# Shaping a nanobody against a ribonuclease P protein

The target was the ribonuclease P protein component from Listeria monocytogenes: MKKKYRIKKNDDFQKVFRRGKSFANRQFVVYTLKQEGSNHFRIGLSVSKKIGNAVCRNRIKRYIRQSFHELESQINPENEYIIIARKPAANMDFHEVKKSLIHVLKVGRVLKQKPNNSK

The starting binder was a 125-residue nanobody: EVQLVESGGGVVQPGRSLRLSCAASGFDDDVPNMHWVRQAPGKGLEWIGNINVLNMKFYNPSLKSLVTISRDDSTNTLYLQMNSLRAEDTAIYYCARRDPGYVGAIYNPANLPYWGKGTLVTVSS

Modelled complex:
């Protein structure tokens, strides 16, 4: 994942935690903060030590990053996201991670409006 | 059932140090955002600081030189180290935590949904 899509500075994480909002499902907690004028989102990741060893945690991080890459056109580019993986994500494969992330992002209403909006 | 239990309070002389603990249990939880808050006699709630999901620590600027927050994730225990205590530091000290799904300002003590019963610290000669 390209470095421009990653939250790196401590102050930037602090801004999301202090000013942002959060939403969750069973597998993930997401914090988000709107960054007006941004043309691409950034993500920061936290994977619980309860999920497993470093190999397991890095696998889940890869799945989250790849999911955001595949969803890029659907994700609001003006937002910063901090994704926290919870214990129930420990044994998920990539497909399960992606489905759960889509679900939690819909809960947070941070996905772009679909073109077929006849309602 | 969720519980936050503070301990380590008591009577201490001015200039001394004291370490408070907060044991957390019953949370469905990965990595909580935990806070320390105090209430001096006849005063309102004063936010001391917090430690977030990434172990980042935030402090009330007026107390920053006096306090250190830490957490032991293996025991689900939050700590508050207080140094060079003064009589004005006499208060009930509470730990509190935020719900993972909460939307809003993270550090506002009026909006923290889970609180311990507090531990009294008396700084007296």

The site spanned strands and helices of the target. Phe13, Phe17, Val29, Tyr31 and Ile84 offered hydrophobic surface, while Arg18, Arg19, Lys21, Lys50 and Arg86 supplied positive charge. Gln14 and the strand from Ser22 to Ala24 offered hydrogen-bonding partners.

All structures and binding outcomes here were computed, not measured. Numbering is sequential along each chain and follows no antibody scheme. Each design was made from the best one so far, called the baseline. The first baseline, the starting nanobody, could not be placed reliably on the target.

## 1. Ile106Val/Asn111Tyr

Both substitutions lay in CDR3, the binder's third recognition loop, where neither original residue had contacts that could be trusted. There was reason to expect that the pair made binding neither appreciably stronger nor weaker. The binder's placement remained uncertain, and the starting sequence stayed as the baseline.

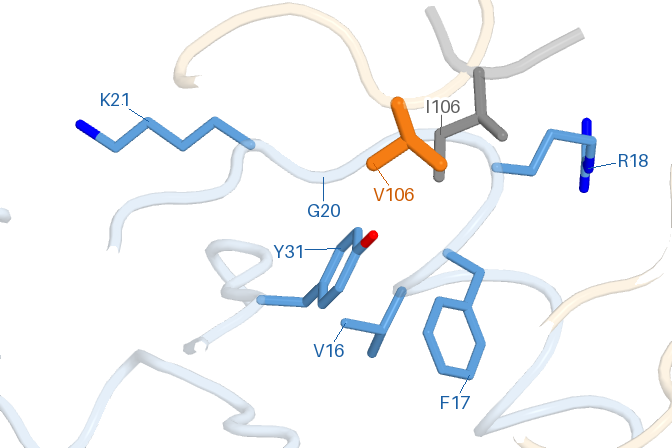
Ile106Val near target Phe17, Arg18 and Tyr31, with the old side chain in gray, the new one in orange and target residues in blue. The close-ups each come from a single predicted structure, whose polar contacts are dashed; the text follows the consensus of the predictions, so the two can differ.

## 2. Pro32Ile

Pro32, in the binder's CDR1, likewise had no assignable contacts. The predicted interaction with the target benefited from Pro32Ile, and this design became the baseline.

The nanobody now settled into a defined position, although Ile32 itself made no consistent contact with the target. Proline restricts the backbone, so replacing it may have let the loop present its other residues better.

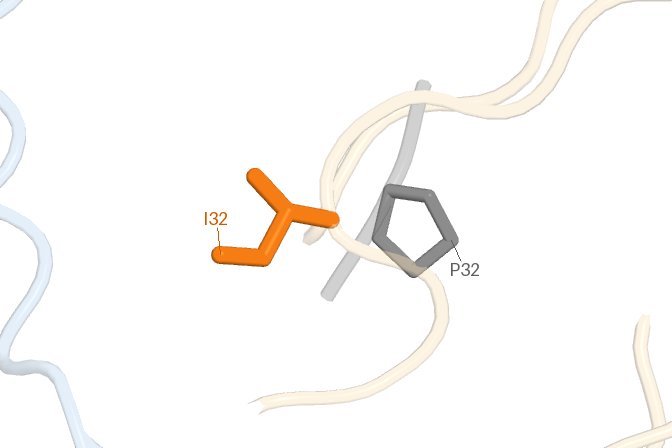
Pro32Ile, with no target residue near enough to be drawn.

## 3. Met56Thr/Pro100Leu

Binder Met56, in CDR2, lay against target Phe13, Gln14 and Phe17, while Pro100, in CDR3, rested on target Arg86. In the model, the two substitutions seemed to hurt binding, and neither was kept.

The binder lost its defined position. Short, polar threonine may have covered the two phenylalanines less well than methionine did, but Leu100 could also have been responsible.

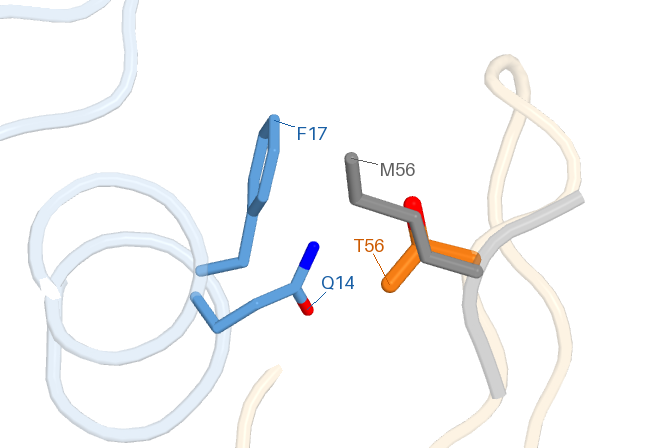
Met56Thr near target Gln14 and Phe17, with the old binder laid onto the new pose.

## 4. Asp29Gln/Val53Ile

In CDR1, binder Asp29 formed a salt bridge with target Arg86, and in CDR2, Val53 touched target Ile84. With Asp29Gln/Val53Ile, the binder was predicted to hold the target less firmly, so the baseline stood.

No dependable arrangement emerged. Glutamine removed a negative charge and isoleucine added bulk at an existing contact, and either might have unsettled the interface.

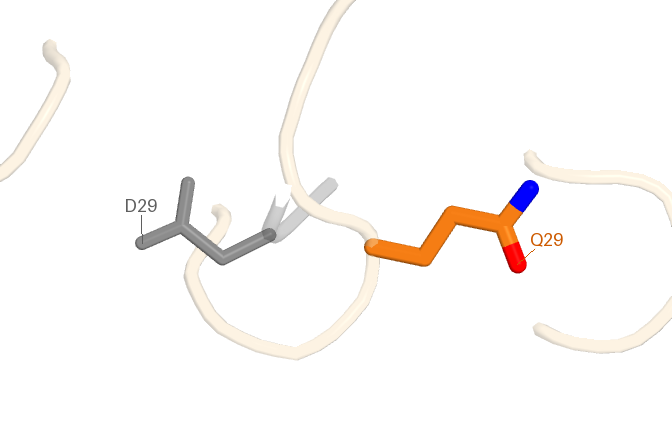
Asp29Gln, with the old binder laid onto the new pose and no target residue within drawing range.

## 5. Met56Thr/Ile106Val

Binder Met56 covered target Phe13, Gln14 and Phe17, and Ile106 met target Phe17 and Tyr31. Set against the baseline, this variant showed inferior computed binding and was discarded.

Placement again became uncertain. Two setbacks sharing Met56Thr cast suspicion on that substitution, though it was not tested alone. Here, shortening two side chains that both reached Phe17 may have left its ring poorly covered.

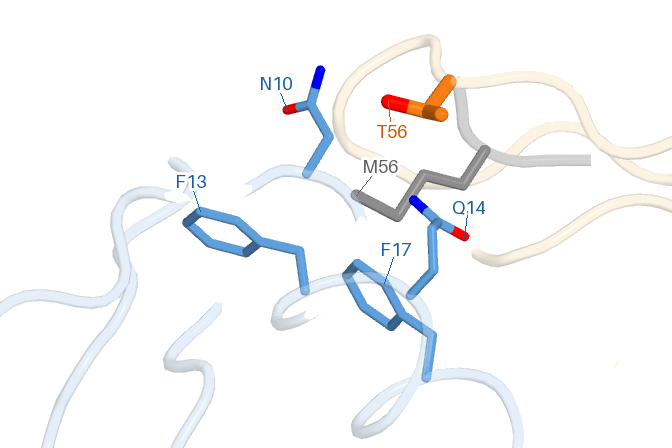
Met56Thr beside target Asn10, Phe13, Gln14 and Phe17.

## 6. Val31Tyr

Binder Val31, in CDR1, had no lasting contact with the target. There was reason to expect that Val31Tyr made binding weaker, and valine stayed.

The variant could not be positioned reliably, so no contacts explained the loss. The large ring may have suited this particular loop arrangement poorly.

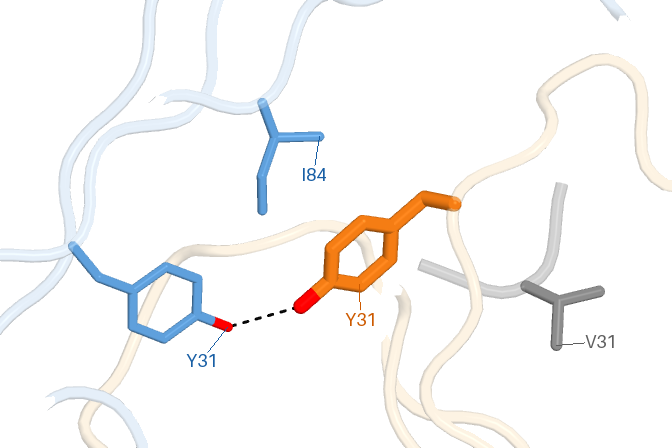
Binder Val31Tyr near the target's Tyr31 and Ile84.

## 7. Asp29Ile/Val53Pro

This design again replaced binder Asp29, which paired with target Arg86, and Val53, which touched target Ile84. The modelled interaction benefited, and both substitutions were carried forward.

The binder shifted. Ile29 made no persistent contact, but Pro53 nestled against target Phe17 and Ile84. Binder Asp28 gained a salt bridge to target Lys50, and Asn33 a backbone hydrogen bond to target Tyr31. Meanwhile, binder Met56 and Phe58 left Phe17, and Tyr102 lost its backbone hydrogen bond to target Ser22.

Proline's compact ring plausibly fitted the hydrophobic patch, although its effect could not be separated from that of Ile29. The salt bridge from position 29 was evidently dispensable in this combination.

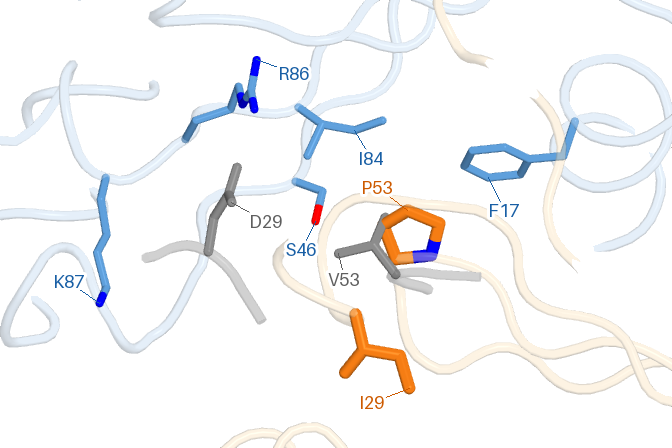
Val53Pro and Asp29Ile with target Phe17, Ser46, Ile84, Arg86 and Lys87.

## 8. Val31Tyr/Val103Ser

Binder Val31 now sat against target Val29 and Ile84, and Val103, in CDR3, against target Lys21. With both replaced, the binder was predicted to hold the target about as firmly, leaving the baseline unchanged.

In a shifted pose, the new tyrosine kept valine's partners and made a backbone hydrogen bond to target Tyr31, while binder Asn33 lost its own. Ser103 only grazed target Ala24. Tyrosine thus appeared tolerable here, unlike in design 6, suggesting that its cost depended on its surroundings.

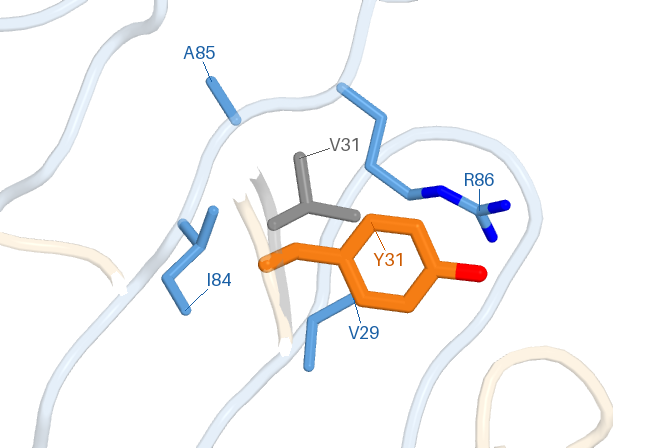
Val31Tyr among target Val29, Ile84, Ala85 and Arg86.

## 9. Pro100His/Tyr107Ser

In CDR3, binder Pro100 shared a backbone hydrogen bond with target Phe23, and Tyr107 brushed target Arg18. Compared with the baseline, this variant had inferior predicted binding and was dropped.

His100 leaned on target Ala24 and bonded to it backbone to backbone, while Ser107 found no regular partner. Binder Asp30 took over the Lys50 salt bridge from Asp28 but lost a hydrogen bond to target Ser48, and Pro53 came off target Phe17. That lost hydrophobic contact may have mattered, but neither substitution could be singled out.

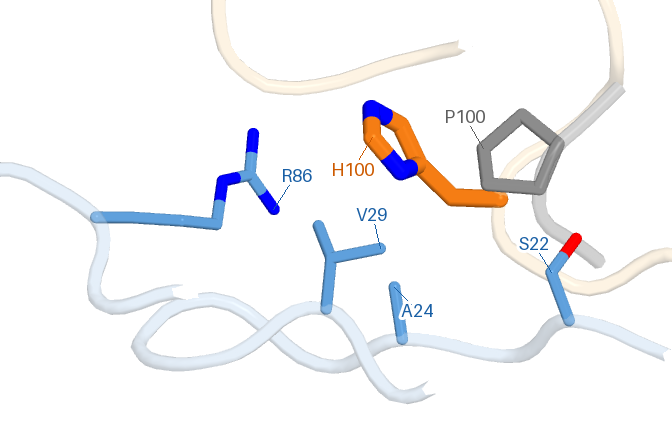
Pro100His with target Ser22, Ala24, Val29 and Arg86.

## 10. Val31Asp

Binder Val31 still rested on target Val29 and Ile84. In the prediction, Val31Asp seemed to hurt binding, and it was not retained.

Asp31 formed a salt bridge with target Arg86 but gave up both hydrophobic contacts, and binder Asn33 exchanged its backbone hydrogen bond to target Tyr31 for a side-chain one. Even on this positively charged target, a new ion pair apparently could not repay the loss of nonpolar packing.

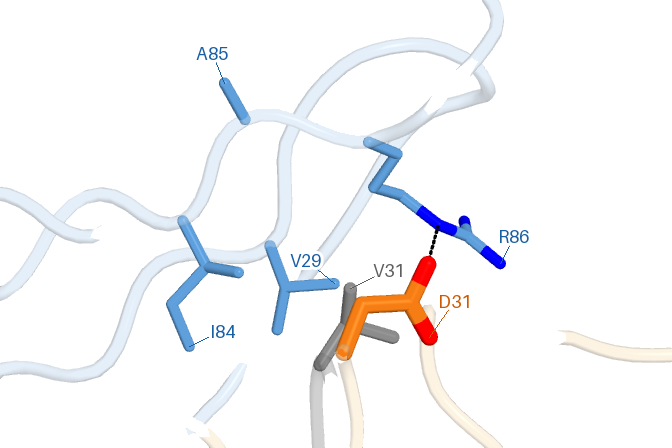
Val31Asp next to target Val29, Ile84, Ala85 and Arg86.

## 11. Pro100Thr

Binder Pro100, whose backbone bonded to that of target Phe23, was now changed alone. There was reason to expect that Pro100Thr left binding about as strong as before, so proline remained.

The pose moved, with Thr100 touching target Phe17 and Arg18 and hydrogen bonding to the backbones of Phe17 and Gly20. One set of contacts seemed to have been traded for another of similar worth.

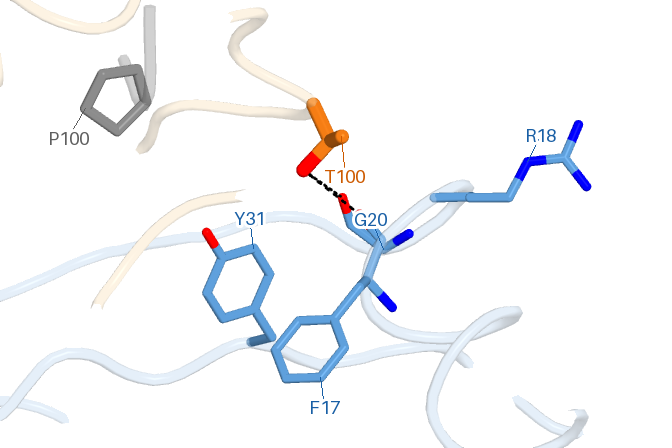
Pro100Thr near target Phe17, Arg18, Gly20 and Tyr31, with the old binder laid onto the new pose.

## 12. Phe58Asp/Tyr102Thr

Binder Phe58, in CDR2, lay against target Gln14, and Tyr102, in CDR3, only just reached target Ser22. The computed interaction benefited from the pair, giving a new baseline.

Asp58 formed a salt bridge with target Arg18, while Thr102 had no stable contact. Binder Pro100 and Gly101 both engaged target Ser22, though Asn33 lost its backbone bond to target Tyr31. Unlike Asp31, this acid gained a charged partner without abandoning a hydrophobic one. That may explain the gain, but the smaller residue at 102 could also have helped CDR3 approach the strand.

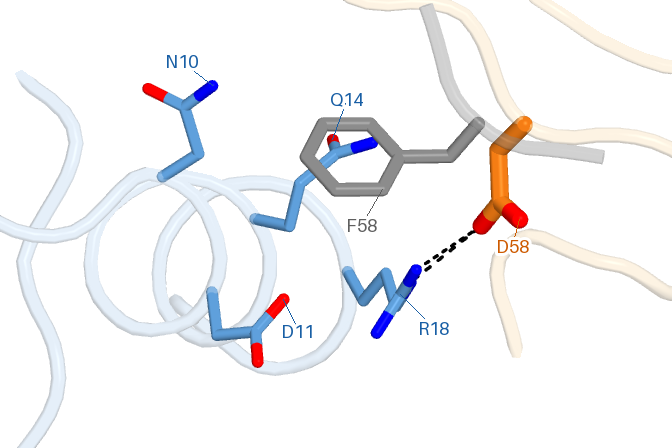
Phe58Asp facing target Asn10, Asp11, Gln14 and Arg18.

## 13. Asp28Glu/Pro100His

Binder Asp28, in CDR1, paired with target Lys50, and Pro100 lay along target Ser22, Phe23 and Ala24. Set against the baseline, the variant showed superior predicted binding, and both substitutions were kept.

The longer Glu28 formed a salt bridge with target Arg86. His100 hydrogen bonded to Ser22 and contacted Ala24 and Val29. Binder Asn33 regained its backbone bond to target Tyr31 and Arg98 bonded to the backbone of target Gly20, although Asp30 and Gly101 each gave up a hydrogen bond. Since His100 also appeared in design 9, its value probably depended on the accompanying residues, or Glu28 supplied the gain.

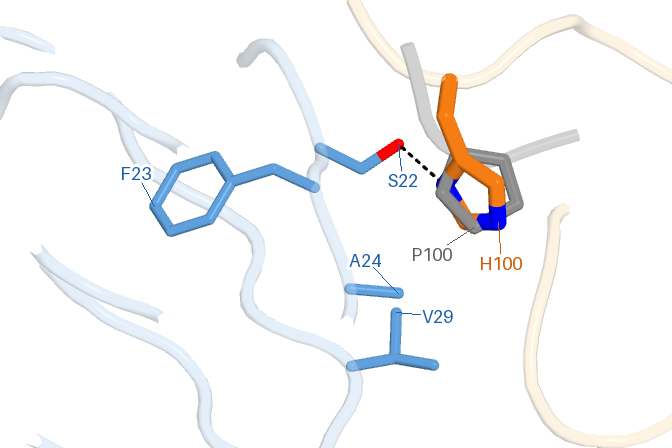
Pro100His alongside target Ser22, Phe23, Ala24 and Val29.

## 14. Ala105Glu/Ile106Val

In CDR3, binder Ala105 had no consistent partner, and Ile106 leaned on target Arg18. With Ala105Glu/Ile106Val, the binder was expected to hold the target about as firmly, and the baseline stayed.

Glu105 formed a salt bridge with target Arg19, and Val106 kept the Arg18 contact while adding a backbone hydrogen bond to it. Binder Lys57 lost its backbone bond to target Gln14. That loss, or the cost of pulling water away from the paired charges, may have offset the gains.

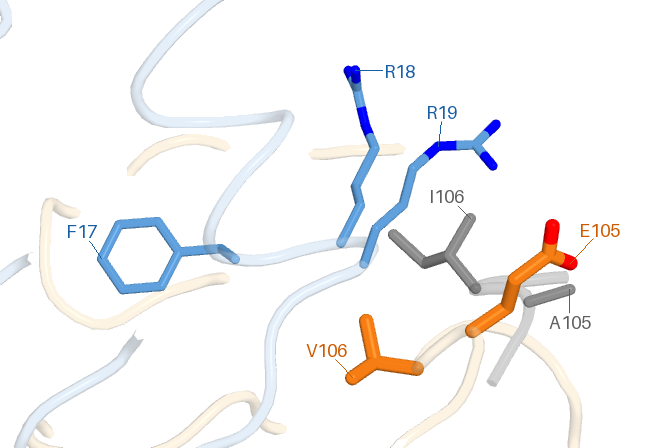
Ile106Val and Ala105Glu near target Phe17, Arg18 and Arg19.

## What this target wants from a binder

Design 13 was the best overall, with far better predicted binding than the start and a confidently modelled interface. It carried Asp28Glu/Asp29Ile/Pro32Ile/Val53Pro/Phe58Asp/Pro100His/Tyr102Thr.

Its sequence was: EVQLVESGGGVVQPGRSLRLSCAASGFEIDVINMHWVRQAPGKGLEWIGNINPLNMKDYNPSLKSLVTISRDDSTNTLYLQMNSLRAEDTAIYYCARRDHGTVGAIYNPANLPYWGKGTLVTVSS

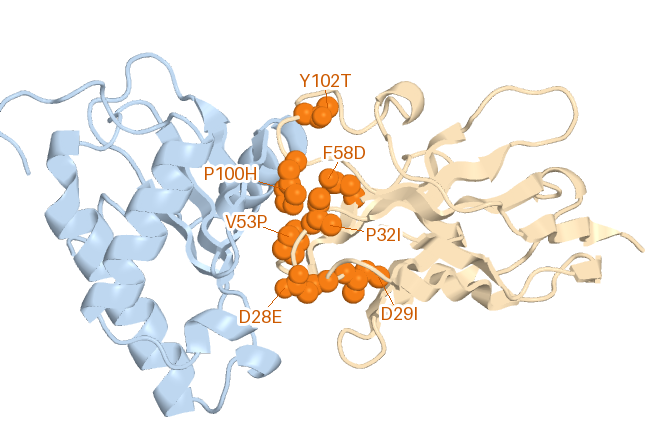
The final complex, with the target in pale blue, the binder in pale orange and side chains that differ from the start as orange spheres.

The predictions favored a nonpolar center. Binder Val31 covered target Val29 and Ile84, Pro53 met Phe17, Tyr31 and Ile84, and Leu54 and Met56 lay against Phe13. Ile32 helped without direct contact, perhaps through loop shape.

Around that center, they favored acids at binder positions 28, 30 and 58, facing target Arg86, Lys50 and Arg18 respectively. Polar binder residues completed the interface: Asn52 bonded to target Gln14, Asn33 and Arg98 to the target's backbone, and His100, with the backbone of Gly101, to Ser22.

The models argued against an acid at binder position 31 and, less certainly, against threonine at 56, while tyrosine at 31 was at best tolerated. Extra salt bridges did not guarantee a predicted gain, and the favored designs added them while keeping the hydrophobic patch covered.